# Antibody mutations against an Actinomycetes antibiotic biosynthesis monooxygenase

The antibody Fv covers a largely helical surface of this antibiotic biosynthesis monooxygenase from Actinomycetes, along with adjoining loop and strand residues. All structures are computed, and every verdict on binding comes from a prediction rather than an experiment.

Target sequence: MSVRIVLEMRVLDSCEPADFLREWDNVSKAVATFSGNLGQALGRSLLDDRIFFVTSDWIDEPSFRAFETSERQDELTAGLRSLRASARMNVQQILIEHKGDRP

Starting Fv: VH: QVQLQQSGAELVKPGASVKLSCKASGYTLTKQIIYWVKQRPGQGLEWIGEIFFYNERTNFNEKFKSKATLTVDKSSSTAYMQLSSLTSEDSAVYYCTRNYFLRYWGQGTLVTVSA VL: DIQMTQSPASLSVSVGETVTITCRASENTYDAGAWYQQKQGKSPQLLVYANTPLGDGVPSRFSGSGSGTQYSLKINSLQSEDFGSYYCQHWYNNFYTFGGGTKLEIK

Folding the sequences together gives this model.
């Protein structure tokens, strides 16, 4: 079963939003090359503009864990981790998913 | 394989300062994070803090924020920890580690604070 | 702020026995559990990360498990080289917390 990672991040007050977005975009493109990755999205909270949410979908939990524990993941994400004040992660097993019919 | 080489044992007097080093070899540290851990004799492990080589930002366990200062020298791939105003409570082995899961550990540096 | 309760504090067991060490976190978080072995006079070595994967070169007689607030390390068919201290570790919100440790002694 596919899994979804939801990562809530609060960006440092000293960090320009454009710098954070550029770093995330670079990281996300690299993550997309990992086996089993199905894609990422970055959203900004409509309630607090320093809070960002990442969703990252993976074909199964082992594929996500292989990425999560890799040396390359550690290297790729260090820059992003240096720009955030806090982070909170939730890992979900996708049980039901429907796409809308009207794009 | 990443190897972390720490400086040798220190015997120091109360009130002094000491600067410990942690040199990485076999790996480029420009995007790395070095973590520091304290272990008092016969006791457990305690996270002190971390430093990012990328932008030299630090995060600390609040308990150690006034005790420890973390720095890096990018040209030598070396991280440093300075401990100030030493007391007997600072006598411990200090480790540097690397990786998000604290996968790679230096050999430790024994600091003994004795009058 | 996460509190870690590790049990037991010590064990005295024979070669060939199976042992389980347990760590309980005060908050339910994801995949932040790790286990370390420390032999006397040596630095800690990673055994298990992210609850289940084994570290490099770790024998398959070691296994990690857990979900929610409880994490366990199991050692099947204990060998003489397995004695030492064991620590759980939890990561949450850029903070690393270690359990109090378990001293494993071989009878």
């Amino acid at each position: 079963m596919s899994v979804r990672i939801v990562l809530e991040m609060r960006v440092l007050d000293s960090c320009e939003p454009a710098d954070f977005l550029r770093e995330w975009d670079n990281v996300s493109k690299a993550v997309a090359t990992f086996s089993g990755n199905l894609g990422q999205a970055l959203g900004r909270s409509l309630l607090d503009d320093r809070i960002f949410f990442v969703t990252s979908d993976w074909i199964d939990e082992p594929s996500f864990r292989a990425f999560e524990t890799s040396e390359r993941q550690d290297e790729l994400t260090a820059g992003l981790r240096s720009l955030r004040a806090s982070a909170r992660m939730n890992v979900q097993q996708i049980l039901i998913e429907h796409k809308g019919d009207r794009p | 394989q990443v190897q972390l080489q720490q400086s040798g044992a220190e015997l120091v007097k109360p009130g002094a300062s000491v600067k410990l080093s942690c040199k990485a070899s076999g790996y480029t540290l420009t995007k790395q994070i070095i973590y520091w851990v304290k272990q008092r004799p016969g006791q457990g492990l305690e996270w002190i803090g971390e430093i990012f080589f990328y932008n030299e930002r630090t995060n600390f366990n609040e308990k150690f924020k006034s005790k420890a200062t973390l720095t890096v020298d990018k040209s030598s791939s070396t991280a440093y920890m300075q401990l100030s105003s030493l007391t007997s409570e600072d006598s411990a082995v200090y480790y540097c580690t690397r990786n998000y899961f604290l996968r790679y550990w230096g050999q430790g540096t024994l600091v003994t604070v004795s009058a | 702020d996460i509190q870690m309760t590790q049990s037991p504090a010590s064990l005295s067991v024979s070669v060939g026995e199976t042992v389980t060490i347990t760590c309980r976190a005060s908050e339910n978080t994801y995949d932040a559990g790790a286990w370390y072995q420390q032999k006397q006079g040596k630095s800690p070595q990673l055994l298990v990360y992210a609850n289940t994967p084994l570290g490099d070169g770790v024998p398959s007689r070691f296994s990690g498990s857990g979900s929610g607030t409880q994490y366990s390390l199991k050692i099947n068919s204990l060998q003489s080289e397995d004695f030492g201290s064991y620590y759980c570790q939890h990561w949450y919100n850029n903070f690393y917390t270690f359990g109090g440790g378990t001293k494993l002694e071989i009878k």

Numbering runs sequentially along each chain. Each mutant is made from, and compared with, the parent sequence, meaning the best design up to that point.

## Heavy-chain Arg98→Tyr and Tyr104→Trp

In CDR-H3, Arg98 forms salt bridges with target Glu71 and Asp74, while Tyr104 hydrogen-bonds to Glu71. Predicted affinity falls, and the mutant has no reliable placement. Losing a positive charge and a hydroxyl beside these acids is a plausible cause.

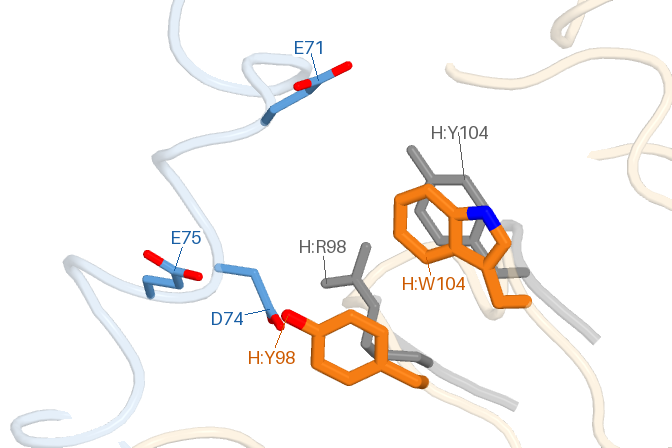
Heavy-chain Arg98→Tyr and Tyr104→Trp near target Glu71, Asp74 and Glu75, with old side chains gray, new ones orange and target residues blue. These views use one predicted model apiece and draw its polar contacts as dashes; the text goes by what most predictions agree on, which may be fewer bonds.

## Heavy-chain Tyr100→Asn with light-chain Ala32→Leu

Tyr100 bonds to target Asp74 through its own backbone; Ala32 in CDR-L1 has no steady contact. The modelled interface improves greatly, and this mutant becomes the parent sequence.

Asn100 keeps that bond, rests against Asp74 and adds a hydrogen bond to the target's Ser70 backbone, while Leu32 grazes target Thr69. The Fv shifts: heavy-chain Lys31 pairs with target Glu23, and heavy-chain Arg98 trades target Glu71 for Glu75. A compact amide may suit this polar site better than a ring, though neither mutation is tested alone.

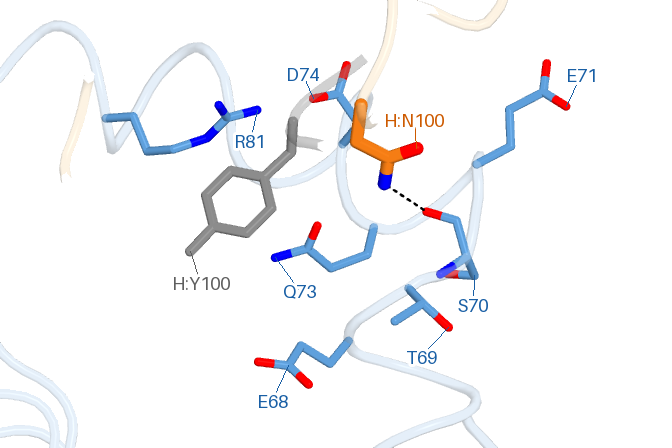
Heavy-chain Tyr100→Asn beside target Ser70, Gln73 and Asp74.

## Heavy-chain Tyr54→Trp

Tyr54 in CDR-H2 lies against target Gly79 and Leu83. The mutation is expected to hurt badly, leaving no dependable model of the complex. Glycine lets a ring approach the helix closely, and the larger indole may not fit there.

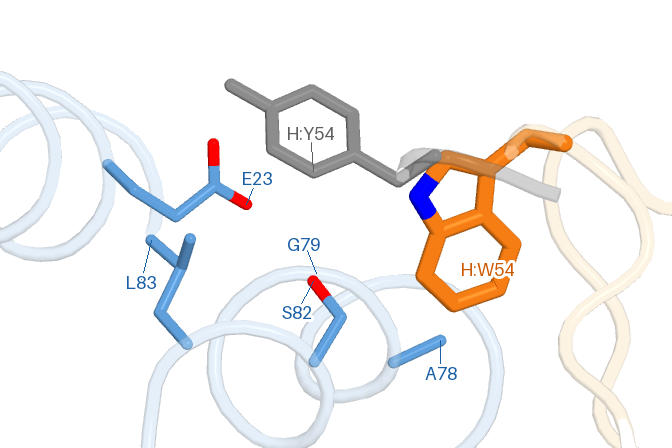
Heavy-chain Tyr54→Trp near target Gly79 and Leu83.

## Heavy-chain Lys31→Arg and Asn99→Gly

Lys31 in CDR-H1 pairs with target Glu23, and Asn99 contacts target Glu71 and Asp74. The pair is predicted to be harmless but no real gain, so it is not kept. Arg31 preserves the salt bridge, while Gly99 only brushes Asp74. Contacts gained and lost elsewhere may roughly cancel.

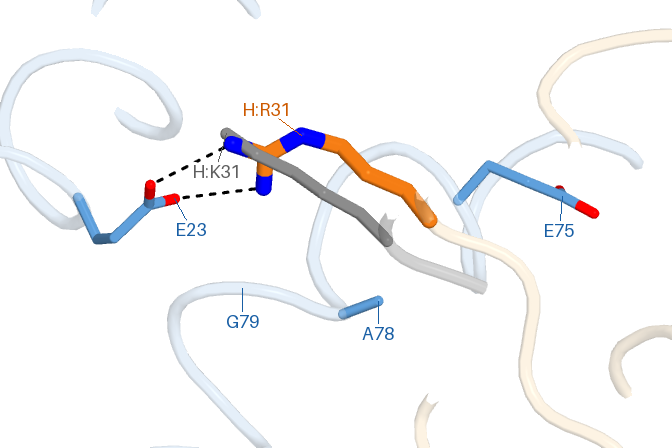
Heavy-chain Lys31→Arg near target Glu23 and Glu75.

## Heavy-chain Arg103→Tyr

Arg103 in CDR-H3 hydrogen-bonds to the target's Thr69 backbone and leans on Glu71. The mutant scores far below the parent sequence and cannot be placed with confidence. A stiff, neutral ring probably cannot replace a flexible, positive donor next to an acid.

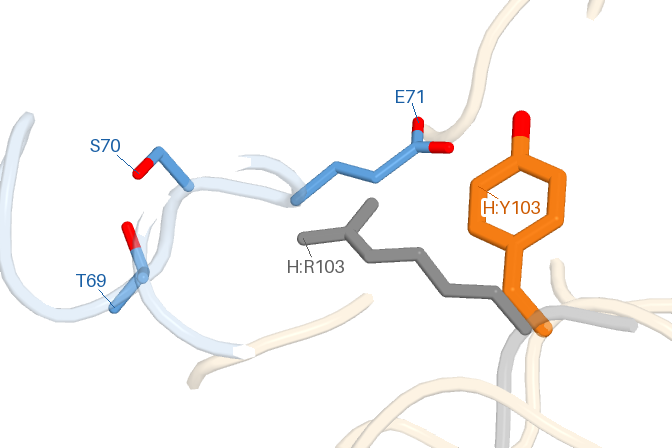
Heavy-chain Arg103→Tyr, overlaid on the parent pose, near target Thr69, Ser70 and Glu71.

## Heavy-chain Asn55→Val and Arg57→Trp

In CDR-H2, Asn55 hydrogen-bonds to target Ser82, while Arg57 touches target Leu12 and bonds to the backbone of Arg81 and Arg84. Predicted affinity falls steeply, and the binding mode becomes uncertain. Hydrophobic replacements likely leave the end of this helix without its polar partners.

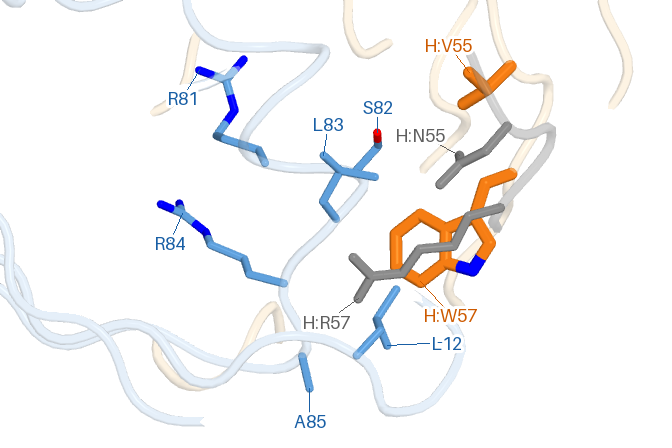
Heavy-chain Asn55→Val and Arg57→Trp near target Leu12, Arg81, Ser82 and Arg84.

## Heavy-chain Tyr54→Trp, Asn99→Gln, Phe101→Met and Arg103→Ser

Tyr54 covers target Gly79 and Leu83; the other three contact target Thr69, Glu71 and Asp74 between them. The set is predicted to be very harmful, with no settled pose. Trp54 alone already carries a large modelled penalty, so little can be inferred about the rest.

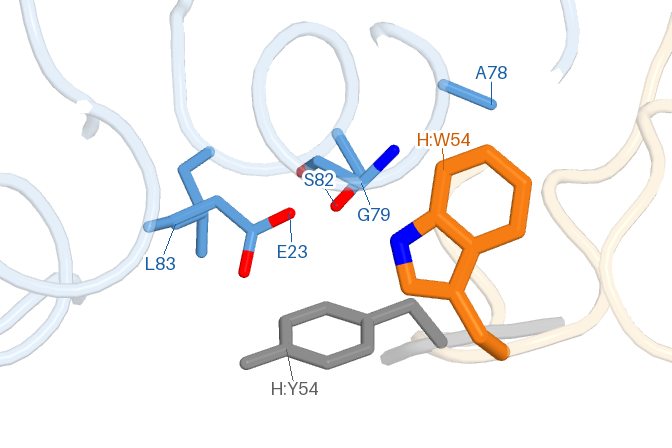
Heavy-chain Tyr54→Trp, overlaid on the parent pose, near target Gly79 and Leu83.

## Heavy-chain Ile33→Lys and Phe52→Met with light-chain Leu32→Phe and Asn93→Gln

Ile33 sits on target Ala78, and Phe52 on target Arg81 and Ser82. Leu32 and Asn93 just reach target Thr69 and Ala87, respectively. The modelled interface deteriorates severely, and no trustworthy arrangement emerges. A charge against alanine and the loss of a flat ring are both suspects.

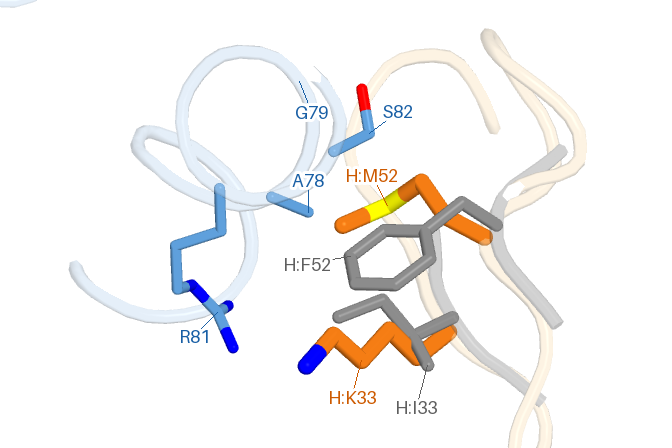
Heavy-chain Ile33→Lys and Phe52→Met, overlaid on the parent pose, near target Ala78, Arg81 and Ser82.

## Heavy-chain Phe52→His, Arg57→Asp and Arg103→Lys with light-chain Leu32→Ala

Phe52 and Arg57 hold the region around target Arg81, Arg103 bonds to target Thr69, and Leu32 skims that same threonine. This mutant scores far below its parent, with its position unresolved. Aspartate cannot donate arginine's hydrogen bonds to backbone carbonyls, which may contribute, but any of the mutations could share the cost.

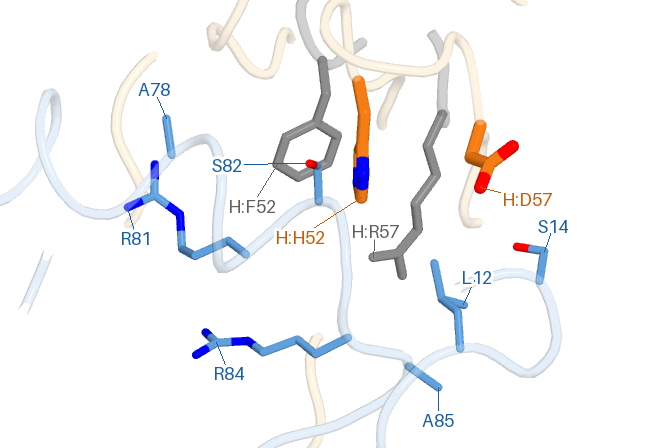
Heavy-chain Phe52→His and Arg57→Asp near target Leu12, Arg81, Ser82 and Arg84.

## Heavy-chain Lys31→Arg and Ile33→Val with light-chain Asn93→Asp and Asn94→Asp

Lys31 pairs with target Glu23, and Ile33 rests on target Ala78. In CDR-L3, Asn93 grazes target Ala87 and Asn94 has no stable partner. Predicted affinity rises, and all four mutations enter the parent sequence.

Arg31 retains the salt bridge, and Val33 lightly contacts target Ala78 and Arg81. Heavy-chain Phe52 now reaches Ala78, perhaps using room freed by valine, and heavy-chain Tyr54 bonds to Glu23. Neither aspartate makes a steady contact in this model, though attraction to the target's arginines could help. No single mutation can take the credit.

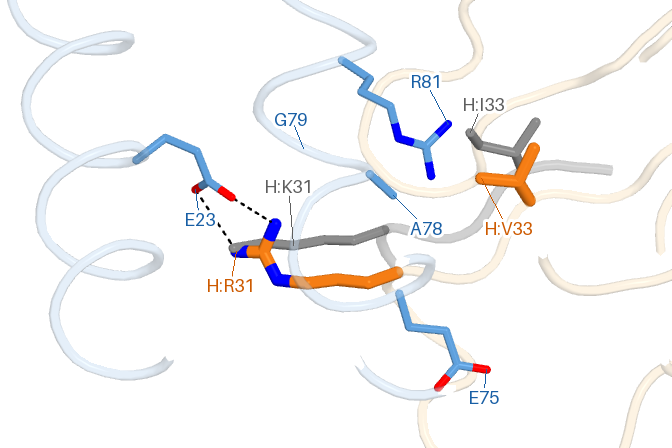
Heavy-chain Lys31→Arg and Ile33→Val near target Glu23, Ala78 and Arg81.

## Heavy-chain Asn100→Gly and Arg103→Glu

Asn100 bonds to target Ser70 and Asp74, while Arg103 engages target Thr69 and Glu71. These mutations are expected to hurt greatly, and the Fv finds no convincing position. Glycine removes the amide, and glutamate probably repels the acidic patch.

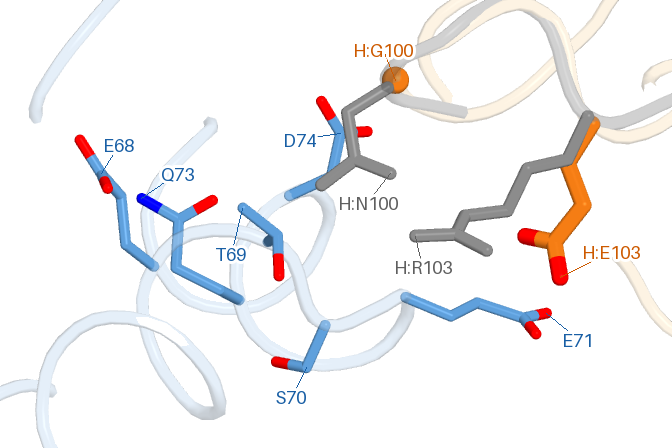
Heavy-chain Asn100→Gly and Arg103→Glu, overlaid on the parent pose, near target Thr69, Ser70, Glu71 and Asp74.

## Heavy-chain Arg57→Val, Phe101→Gln, Arg103→Asn and Tyr104→Arg

Arg57 bonds to the backbone of target Ser82 and Arg84, Phe101 and Arg103 engage target Thr69, and Tyr104 bonds to target Glu71. The modelled interface deteriorates sharply.

The pose moves. Gln101 still lies on Thr69, but Val57, Asn103 and Arg104 make only glancing contacts. Their lost hydrogen bonds seem to outweigh new ones elsewhere, including a restored salt bridge from heavy-chain Arg98 to Glu71.

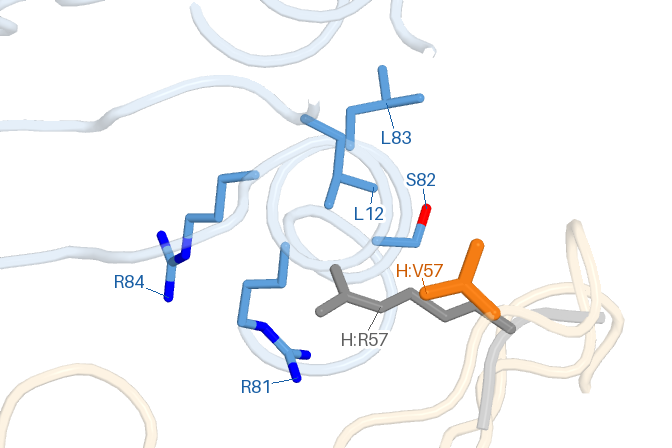
Heavy-chain Arg57→Val near target Leu12, Ser82 and Arg84.

## Heavy-chain Leu29→Ser

Leu29 in CDR-H1 has no consistent contact with the target. The mutation is predicted to be helpful and joins the parent sequence. Ser29 hydrogen-bonds to target Glu75, and heavy-chain Arg31 settles against the same residue. The gain likely comes from offering this carboxylate a donor, which leucine's side chain lacks.

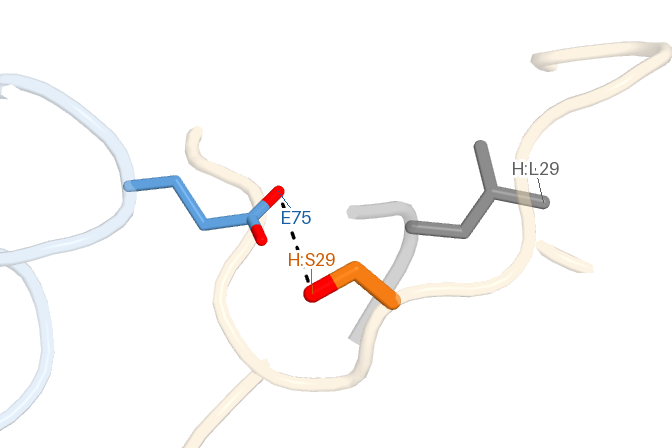
Heavy-chain Leu29→Ser beside target Glu75.

## Heavy-chain Arg57→Tyr

Arg57 touches target Leu12 and bonds to the backbone of Ser82 and Arg84. The mutant scores below the parent sequence. Tyr57 lies against Leu12 and Ser82 but makes neither hydrogen bond, suggesting that packing alone is not enough here.

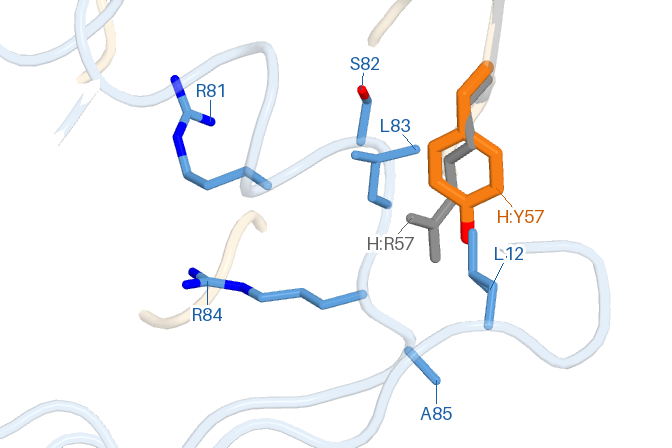
Heavy-chain Arg57→Tyr near target Leu12, Ser82 and Arg84.

## Heavy-chain Phe52→Asp and Tyr54→Ser with light-chain Trp91→Glu and Asp93→Thr

Phe52 and Tyr54 together cover target Ala78, Gly79, Arg81 and Ser82. Trp91 brushes target Glu68 and Gln73, and Asp93 by now forms a salt bridge with target Arg84. Predicted affinity falls a long way, and no credible complex results. Stripping away aromatic surface and an ion pair at once probably explains it.

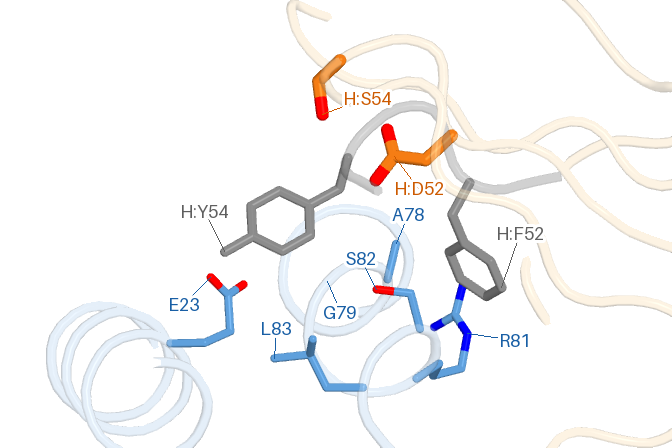
Heavy-chain Phe52→Asp and Tyr54→Ser near target Ala78, Gly79, Arg81 and Ser82.

## The resulting design

The best design carries heavy-chain Leu29→Ser, Lys31→Arg, Ile33→Val and Tyr100→Asn, with light-chain Ala32→Leu, Asn93→Asp and Asn94→Asp. It scores far above the starting Fv, and its interface is modelled with confidence.

Final Fv: VH: QVQLQQSGAELVKPGASVKLSCKASGYTSTRQVIYWVKQRPGQGLEWIGEIFFYNERTNFNEKFKSKATLTVDKSSSTAYMQLSSLTSEDSAVYYCTRNNFLRYWGQGTLVTVSA VL: DIQMTQSPASLSVSVGETVTITCRASENTYDLGAWYQQKQGKSPQLLVYANTPLGDGVPSRFSGSGSGTQYSLKINSLQSEDFGSYYCQHWYDDFYTFGGGTKLEIK

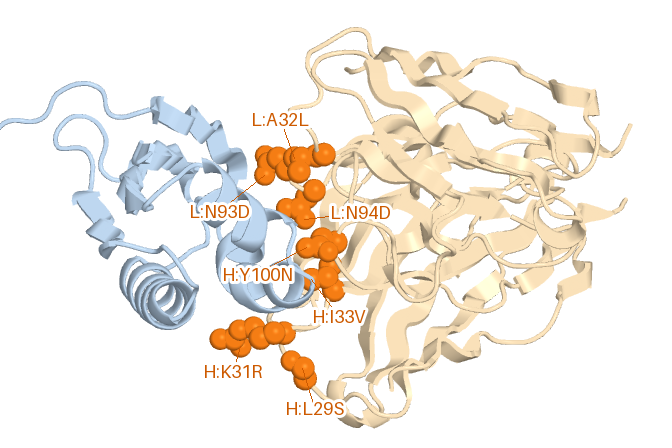
The final complex, with the target pale blue, the binder pale orange and side chains that differ from the start as orange spheres.

## What this target wants

The predictions favor hydrogen-bond donors along the target's acidic stretch from Thr69 to Glu75: heavy-chain Tyr27 and Ser29 at Glu75, Asn100 at Ser70, Gln73 and Asp74, Arg103 at the Thr69 backbone, and Tyr104 at Glu71. Target Glu23 takes either lysine or arginine at heavy-chain position 31.

Farther along the helix, the models favor heavy-chain Phe52 and Tyr54 over target Ala78 to Ser82, with Asn55 and Arg57 bonding to the helix end. Light-chain Asp93 and Asp94 pair with target Arg84 and Arg81 in the final model, although their separate contributions are untested.

The clearest things to avoid, each predicted to be harmful alone, are tryptophan at heavy-chain position 54 and tyrosine in place of heavy-chain Arg57 or Arg103. Combined mutants also argue, less directly, against removing heavy-chain Phe52 or putting negative charge at heavy-chain positions 57 and 103.